Editing a nanobody against a bacterial TIGR03067 domain-containing protein

The target was a bacterial TIGR03067 domain-containing protein.

Target sequence: MTASAFAQSAGPLTGTWTGDWGPSPTDRNNVTVELKWDGKSLTGTVNPGPNAVALQKSTFDAKTGAVHMEADAKSYGGRTVHYLIDGKVSGNTMTGSWNHDNRKGDFKITKK

Starting nanobody binder, numbered sequentially along the chain: QVQLQESGGGLVQAGGSLRLSCTYSGQFDSDYAIGWFRQAPGKERETVATIHNLLGSTQYADAVKGRFTISRDNAKDTVYLEMNSLKPEDTAVYYCASFRRSGGRIADPNWGQGTQVTVSS

Backbone model:
């Protein structure tokens, strides 16, 4: 085992990721995602602060760069909506898709 | 139809704080947002802050960034605007509204009645 194996461990995913998401190229919403990766577990929060939504489930496959995230969000008026979010990390960028009910779209976020 | 009612306005000295509340009723489509808008006498109504229905994405006017915070409490069907470091320029009638986004624009706004905020120097 060479010293380069340690350089490939966790850390690149941990941090603050900013960007946008939406159902079309013209309908975009700002988003911040705080992620923490400790080498085995991924946790995180969407839009940290007073309006935060915790990731209910989150996984990262370091070999492929695949990220899966799930969150429950409450609509105004009380319904809970479940997001399925699938992304791929390349460098400091993550891109992917989100889905809830019959609605879907994409996202792009970048780590600073 | 979504109905909105503002409260919490009043008279406050410059440098002071107020919290506005917007209580809403009805059901919202996933694309809707709630926002705070303001209108000073003789001026057009302007966006102050918005919060998206589901994931709570927010936006703020440049003039209020760092001083105002929009937040929500879905258990109480309420959206708040916490206003700190108030300036006389913040004097206006503040409106809560629900609206859709369409092509990046506000569409189909549904307005509350408004609440007066007056900031004295």
């Amino acid at each position: 085992m060479t010293a380069s194996a340690f350089a490939q461990s966790a850390g690149p995913l941990t941090g603050t990721w900013t960007g946008d998401w939406g159902p079309s190229p013209t309908d975009r919403n700002n988003v911040t995602v705080e992620l923490k990766w400790d080498g085995k577990s991924l946790t995180g929060t969407v839009n940290p602060g007073p309006n935060a939504v915790a990731l209910q489930k989150s996984t990262f496959d370091a070999k492929t760069g695949a990220v899966h995230m799930e969150a429950d969000a409450k609509s105004y008026g009380g319904r809970t909506v479940h997001y399925l979010i699938d992304g791929k990390v390349s460098g400091n960028t993550m891109t992917g898709s989100w889905n809830h009910d019959n609605r879907k779209g994409d996202f792009k976020i970048t780590k600073k | 139809q979504v109905q909105l009612q503002e409260s919490g306005g009043g008279l406050v000295q410059a440098g002071g704080s107020l919290r506005l509340s917007c209580t809403y009723s009805g059901q919202f489509d996933s694309d809707y947002a709630i926002g705070w808008f303001r209108q000073a006498p003789g001026k057009e109504r302007e966006t102050v802050a918005t919060i998206h229905n589901l994931l709570g994405s927010t936006q703020y006017a440049d003039a209020v960034k760092g001083r105002f915070t929009i937040s929500r409490d879905n258990a109480k069907d309420t959206v708040y605007l916490e206003m700190n470091s108030l300036k006389p320029e913040d004097t206006a009638v503040y409106y809560c509204a629900s609206f859709r986004r369409s092509g990046g624009r506000i569409a189909d706004p549904n307005w509350g009645q408004g609440t007066q905020v007056t900031v004295s120097s």

All structures and binding effects here were inferred by computation, not observed in experiments.

Trial 1 made the binder edits S30→R + S57→E. S30 in CDR1 had hydrogen-bonded to target R103, and S57 in CDR2 to target W21, N47 and the N30 backbone. The pair was predicted to impair binding severely. The new arginine sat near target R79 and R103, where like charges probably repelled, and the glutamate kept only the W21 bond out of serine's three.

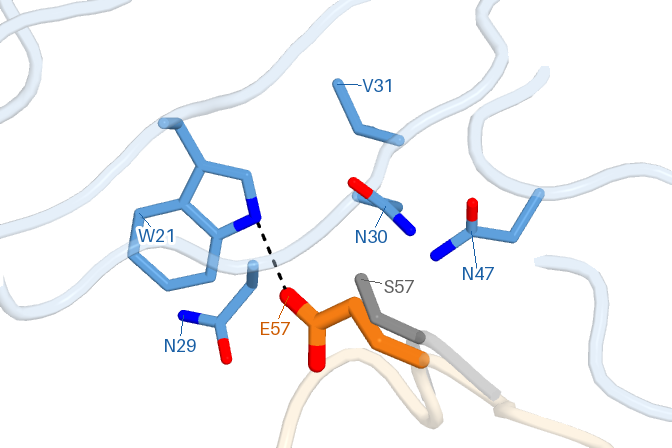
S57→E beside target W21, N29, N30 and N47, with the old side chain gray, the new one orange and target residues blue. Here and below, any dashes link polar atoms that lie close in one sampled model; the text counts only contacts that most of the models share.

Trial 2 tried G26→D + L55→A. G26 in CDR1 had grazed target G77, while L55 in CDR2 had packed against target W21, V53 and Y83 and bonded to N47 through its backbone. This ranked far lower than the start. The aspartate found no steady partner, and alanine kept only the backbone bond, probably leaving a hydrophobic pocket underfilled.

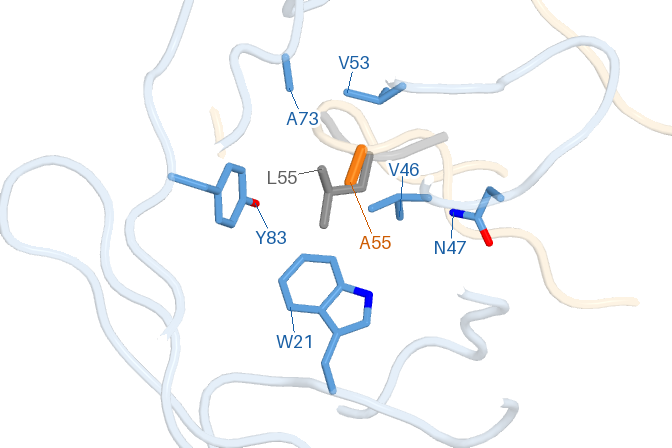
L55→A among target W21, N47, V53 and Y83.

Trial 3 combined D31→S + R101→N. D31 in CDR1 had formed a salt bridge with target R103, and R101 in CDR3 had brushed target R28 and N29. The ranking was essentially unchanged. Serine made no lasting contact and asparagine remained peripheral, so the salt bridge seemed dispensable here.

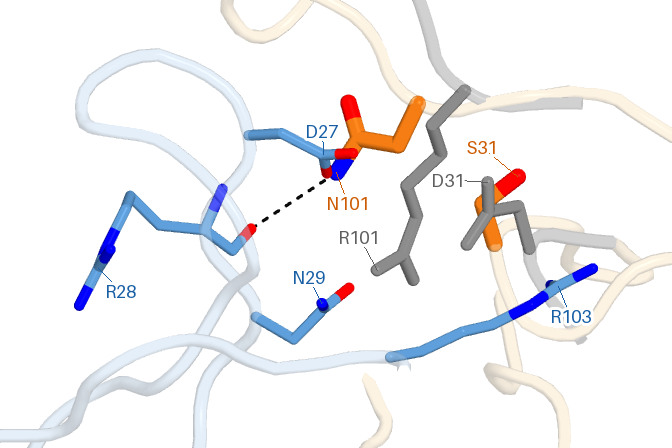
R101→N and D31→S near target D27, R28, N29 and R103.

In trial 4, D31→Y alone replaced that same partner of target R103. It was computed to be neutral. Tyrosine lay against target P23 and R103, perhaps making up in packing what it lost in charge.

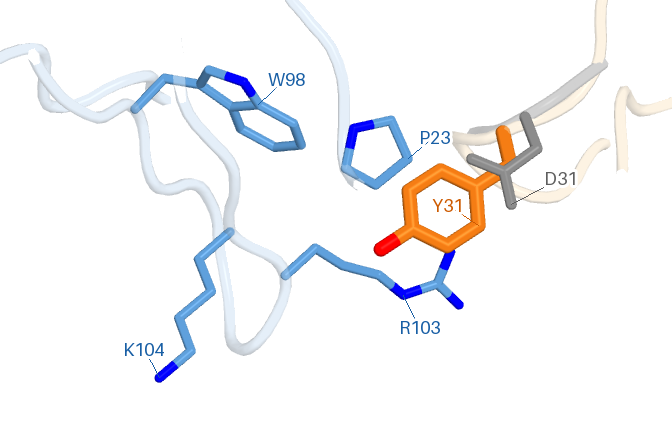
D31→Y near target P23 and R103.

Trial 5, S30→D + L55→K, changed a hydrogen-bond partner of target R103 and the leucine in the pocket by target W21. It was expected to hurt badly, and no reliable bound structure emerged. Burying lysine's charge among nonpolar groups was a plausible cause, though the aspartate could have contributed.

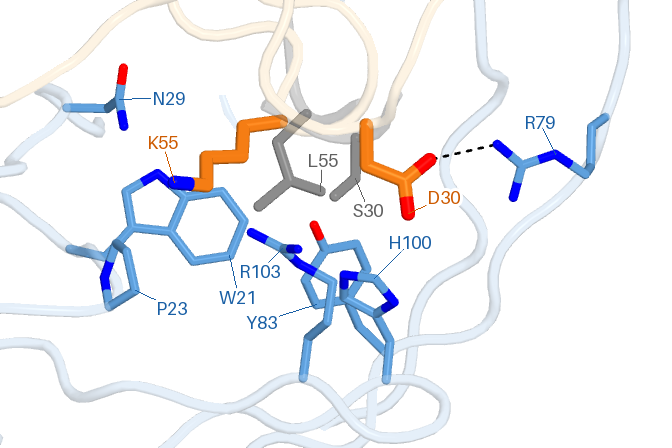
L55→K and S30→D with target W21, Y83 and R103.

Trial 6 paired F28→I + H52→F. F28 in CDR1 had rested on target Y76, while H52 in CDR2 had packed against target W21 and N29 and bonded to Y76 through its backbone. The design ranked about level with the start. Both replacements preserved those contacts, and isoleucine added backbone bonds to target S75 and Y76 with no evident net benefit.

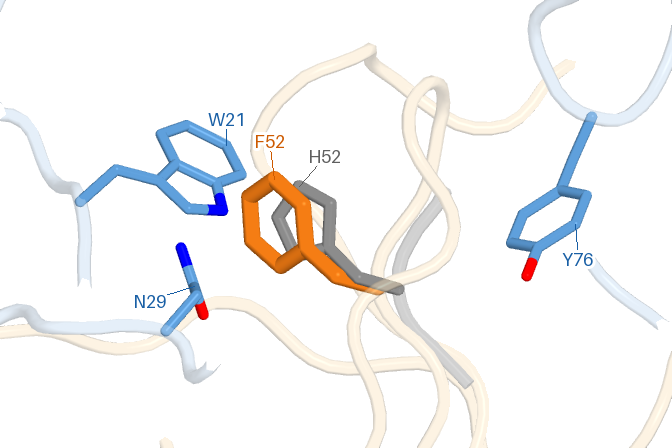
H52→F beside target W21, N29 and Y76.

Trial 7 used F28→I + I34→M, at two CDR1 positions that had both leaned on target Y76. The pair was predicted to improve binding and became the working design. Both still packed on Y76, methionine added a backbone bond to it, and binder D31 gained a bond to target H100. Binder I51 and H52 lost their backbone bonds to Y76. The fit around the tyrosine may have improved overall, but neither edit was tested alone.

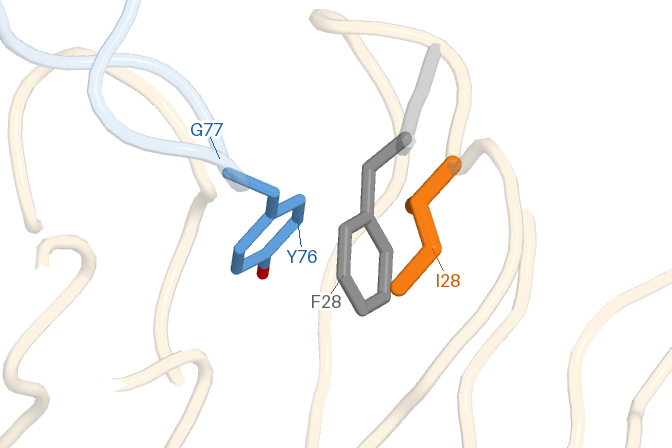
F28→I next to target Y76 and G77.

Trial 8 was L55→T alone, at the leucine lying against target W21 and Y83. It was computed to be strongly unfavorable, and the complex could not be modelled with confidence. Threonine, shorter and more polar, probably could not fill the pocket.

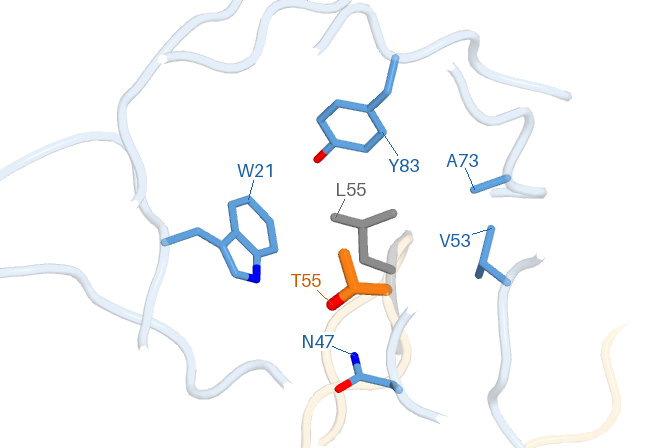
L55→T among target W21, N47, V53 and Y83.

Trial 9 tested D31→T, where the aspartate now bonded to target H100 as well as pairing with R103. It ranked lower than the working design. Threonine only skimmed R103. Since serine and tyrosine had been tolerated earlier, the added H100 bond may have made aspartate more valuable in this background.

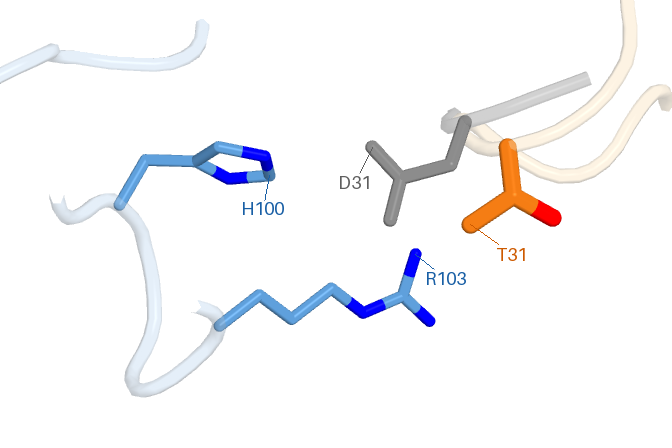
D31→T near target H100 and R103.

Trial 10 made the single edit H52→L, replacing the histidine against target W21 and N29. It was expected to help, and was carried forward. Leucine itself only brushed target N29 and N30, but neighboring binder N53 now packed on W21 and bonded to N29. Removing the ring apparently let the loop settle differently, something phenylalanine had not done.

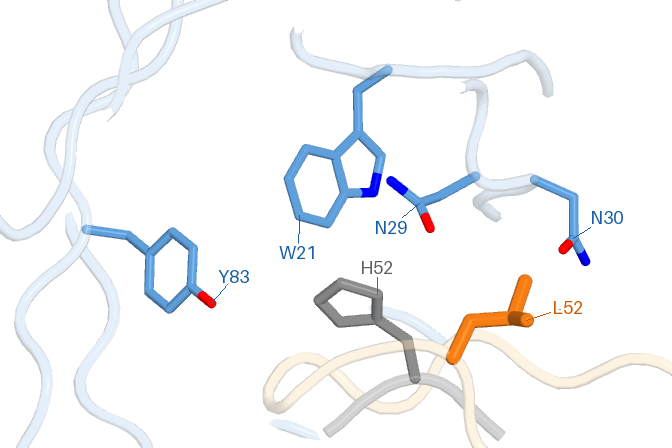
H52→L near target W21, N29 and N30.

Trial 11 introduced L52→Y + G56→R in CDR2. L52 had been in light contact with target N29 and N30, and G56 with target N47 and N51. The result ranked far below the working design. Tyrosine packed on target N29 and arginine on N51, but binder N53 lost its new contacts. The added bulk at either position may have displaced the loop.

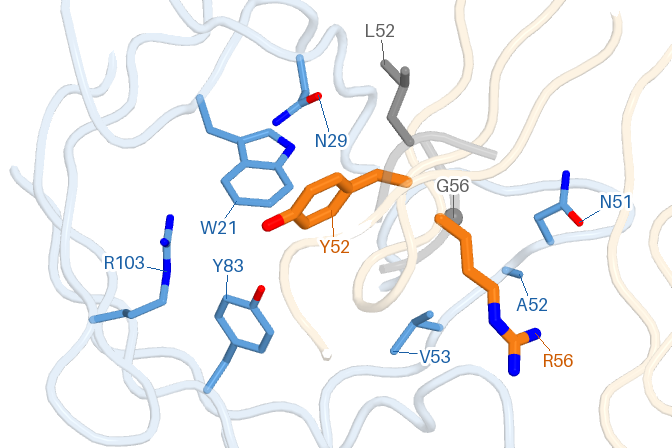
G56→R and L52→Y with target W21, N29 and N51.

Trial 12 tried I28→Y + L55→F, at the isoleucine on target Y76 and the leucine against target W21, V53 and Y83. A large impairment of binding was predicted. Tyrosine still met Y76, and phenylalanine reached further, to target V46, A71 and A73. Yet binder L55's former backbone bond to target N47 disappeared, as did binder N53's contacts with W21 and N29, suggesting that the larger ring could have shifted the loop.

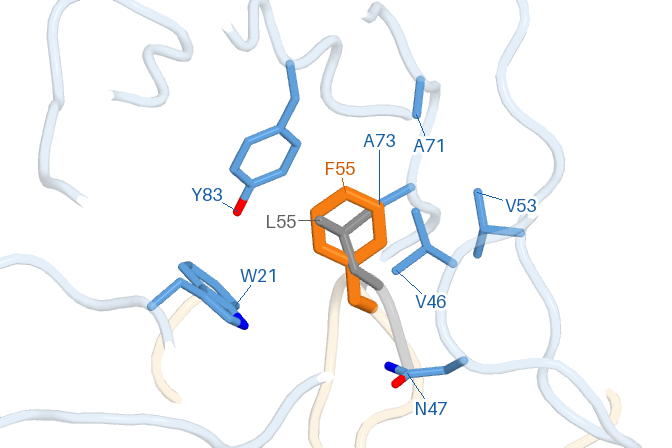
L55→F among target W21, V46, V53, A71, A73 and Y83.

Trial 13 was I51→D + Q59→T in CDR2. I51 had grazed target N51 and Y76, and Q59 had grazed target N30. The combination was computed to be very unfavorable. Aspartate hydrogen-bonded to Y76, threonine made no steady contact, and binder N53 again left target W21 and N29. Position 51 usually faces a nanobody's core, so a charge there may have been costly.

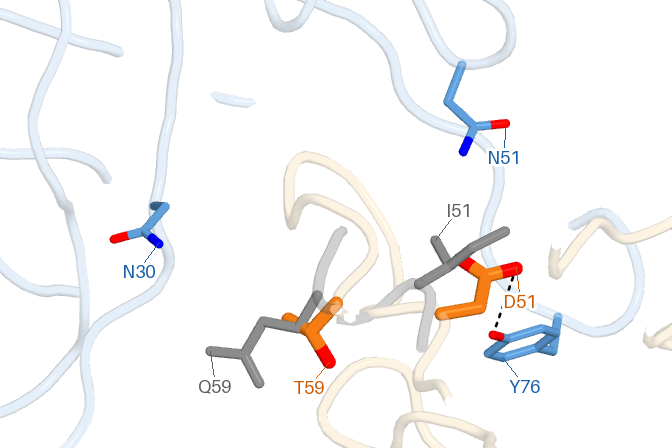
I51→D and Q59→T near target N30, N51 and Y76.

Trial 14 applied I28→M + L55→S to the contact with target Y76 and the pocket by target W21. It ranked far lower, with no trustworthy binding arrangement. A small polar serine in the pocket was the likelier culprit, given the result with threonine.

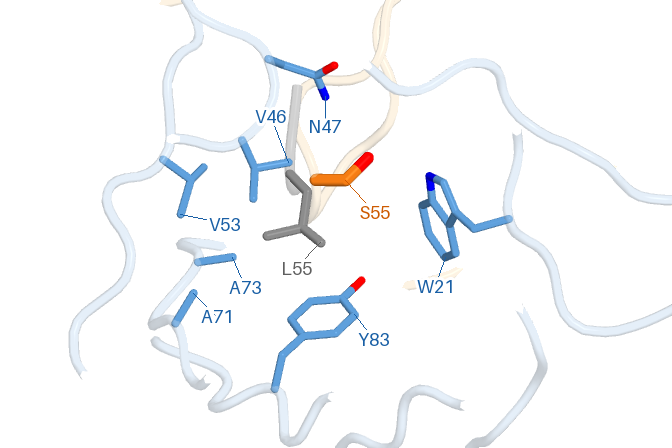
L55→S among target W21, V53 and Y83.

Trial 15 joined Y32→A + N53→D. Y32 in CDR1 had only skimmed target Y76, and N53 in CDR2 had packed on target W21 and bonded to N29. This was computed to be favorable, and both edits entered the working design. The new residues kept the same contacts, while binder D31 regained a bond to target H100 and binder G56 gained a backbone bond to target N47. The benefit may have been indirect and could not be assigned to either edit.

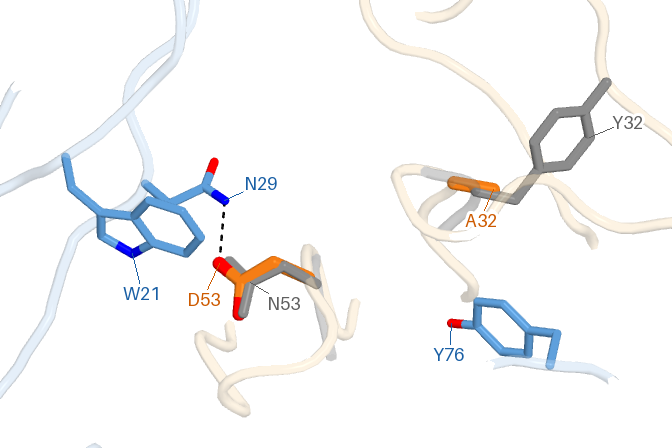
N53→D and Y32→A near target W21, N29 and Y76.

Trial 16 tested L54→Y + R101→H. L54 in CDR2 had packed against target S75, Y76 and V81, and R101 by now bonded to target N29 and the R28 backbone. The edits were expected to hurt considerably. Tyrosine extended to target Y83 and H100, histidine lost both bonds, and binder D29 lost its salt bridge to target R103. Crowding at 54 or the shorter reach at 101 could have been responsible.

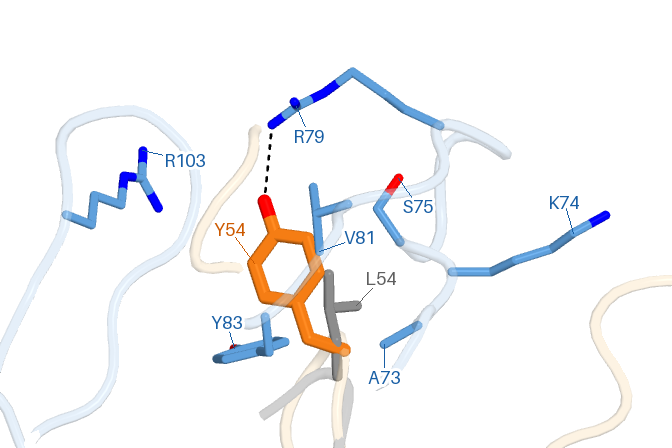
L54→Y near target K74, S75, V81 and Y83.

Trial 17 made I28→V + L55→T, shortening the side chains on target Y76 and in the pocket by target W21. It ranked much lower. Valine still touched Y76. Threonine kept the backbone bond to target N47 and the contact with Y83 but no longer packed on W21 or V53, consistent with an underfilled pocket.

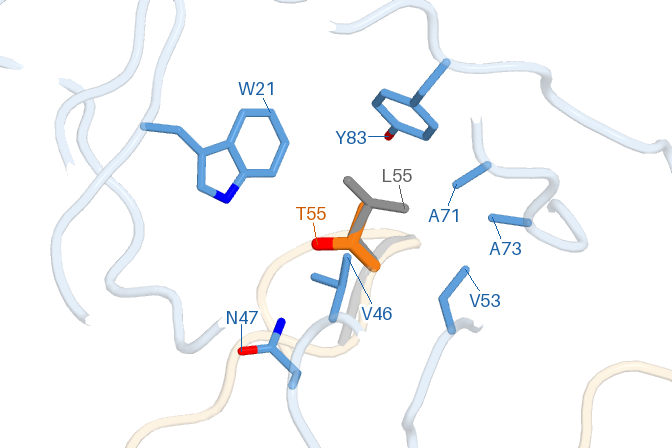
L55→T among target W21, N47, V53 and Y83.

Trial 18 tried L52→I + L54→V, at leucines resting respectively on target N29 and on target S75, Y76 and V81. These were predicted to impair binding sharply. Isoleucine retained N29, valine traded Y76 for target A73, and binder D29 and D31 lost bonds to target R103 and H100, respectively. Branching next to the backbone may have suited this loop poorly.

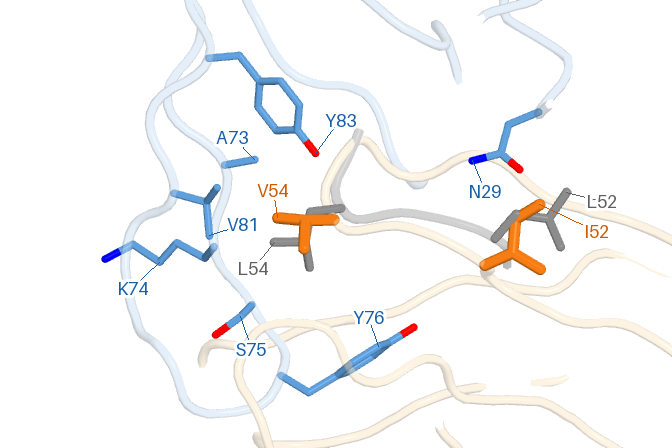
L54→V and L52→I near target N29, A73, S75, Y76 and V81.

Trial 19 paired L55→V + R101→L, changing the leucine against target W21, V53 and Y83 and the arginine bonded to target R28 and N29. The outcome was computed to be strongly unfavorable. Valine reached target V46 instead of V53, and the new leucine made no steady contact. Both a poorer pocket fit and the lost hydrogen bonds may have counted.

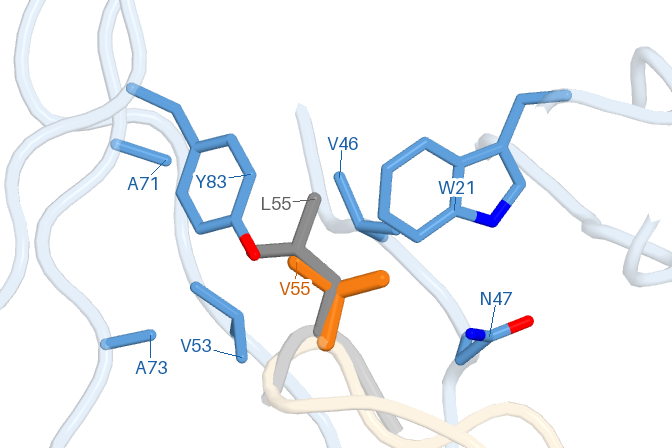
L55→V among target W21, V46, V53 and Y83.

The best design overall came from trial 15 and carried F28→I + Y32→A + I34→M + H52→L + N53→D. It ranked far higher than the start, with a confidently predicted interface.

Final sequence: QVQLQESGGGLVQAGGSLRLSCTYSGQIDSDAAMGWFRQAPGKERETVATILDLLGSTQYADAVKGRFTISRDNAKDTVYLEMNSLKPEDTAVYYCASFRRSGGRIADPNWGQGTQVTVSS

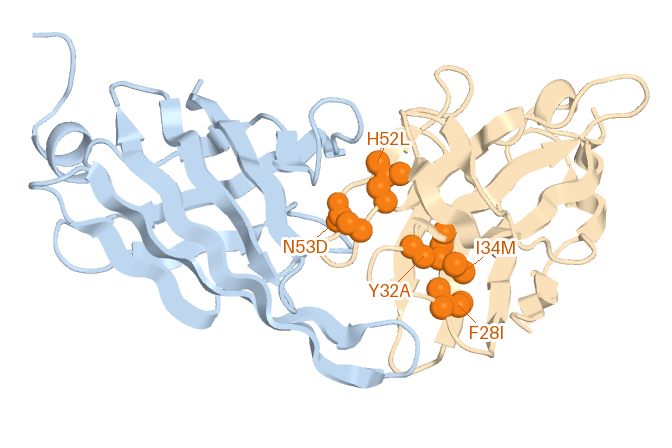
The final complex, with the target pale blue, the binder pale orange and side chains that differ from the start as orange spheres.

The predictions favored, above all, leucine at binder position 55, against target W21, V53 and Y83. Every design with a smaller, polar, charged or aromatic residue there ranked far lower, although only threonine was tested alone. Around it, they favored leucine over histidine at binder 52, and the best design had aspartate at 53 by target W21 and N29, leucine at 54 on target V81, and a small glycine and serine at 56 and 57 bonding to target N47.

Target Y76 was the other center of packing, met by binder Y24, I28, M34, L54 and R72, a mostly hydrophobic set that included framework residues. At the polar edges, the favored design placed binder D29 and D31 against target R103 and used binder R101 and the G103 and G104 backbones to bond to target D27 through N29. Mostly on the evidence of paired edits, the predictions argued against positive charge near target R103, charge at binder 51, and added bulk or branching near the backbone in CDR2. Extra contacts by an edited residue did not by themselves predict better binding.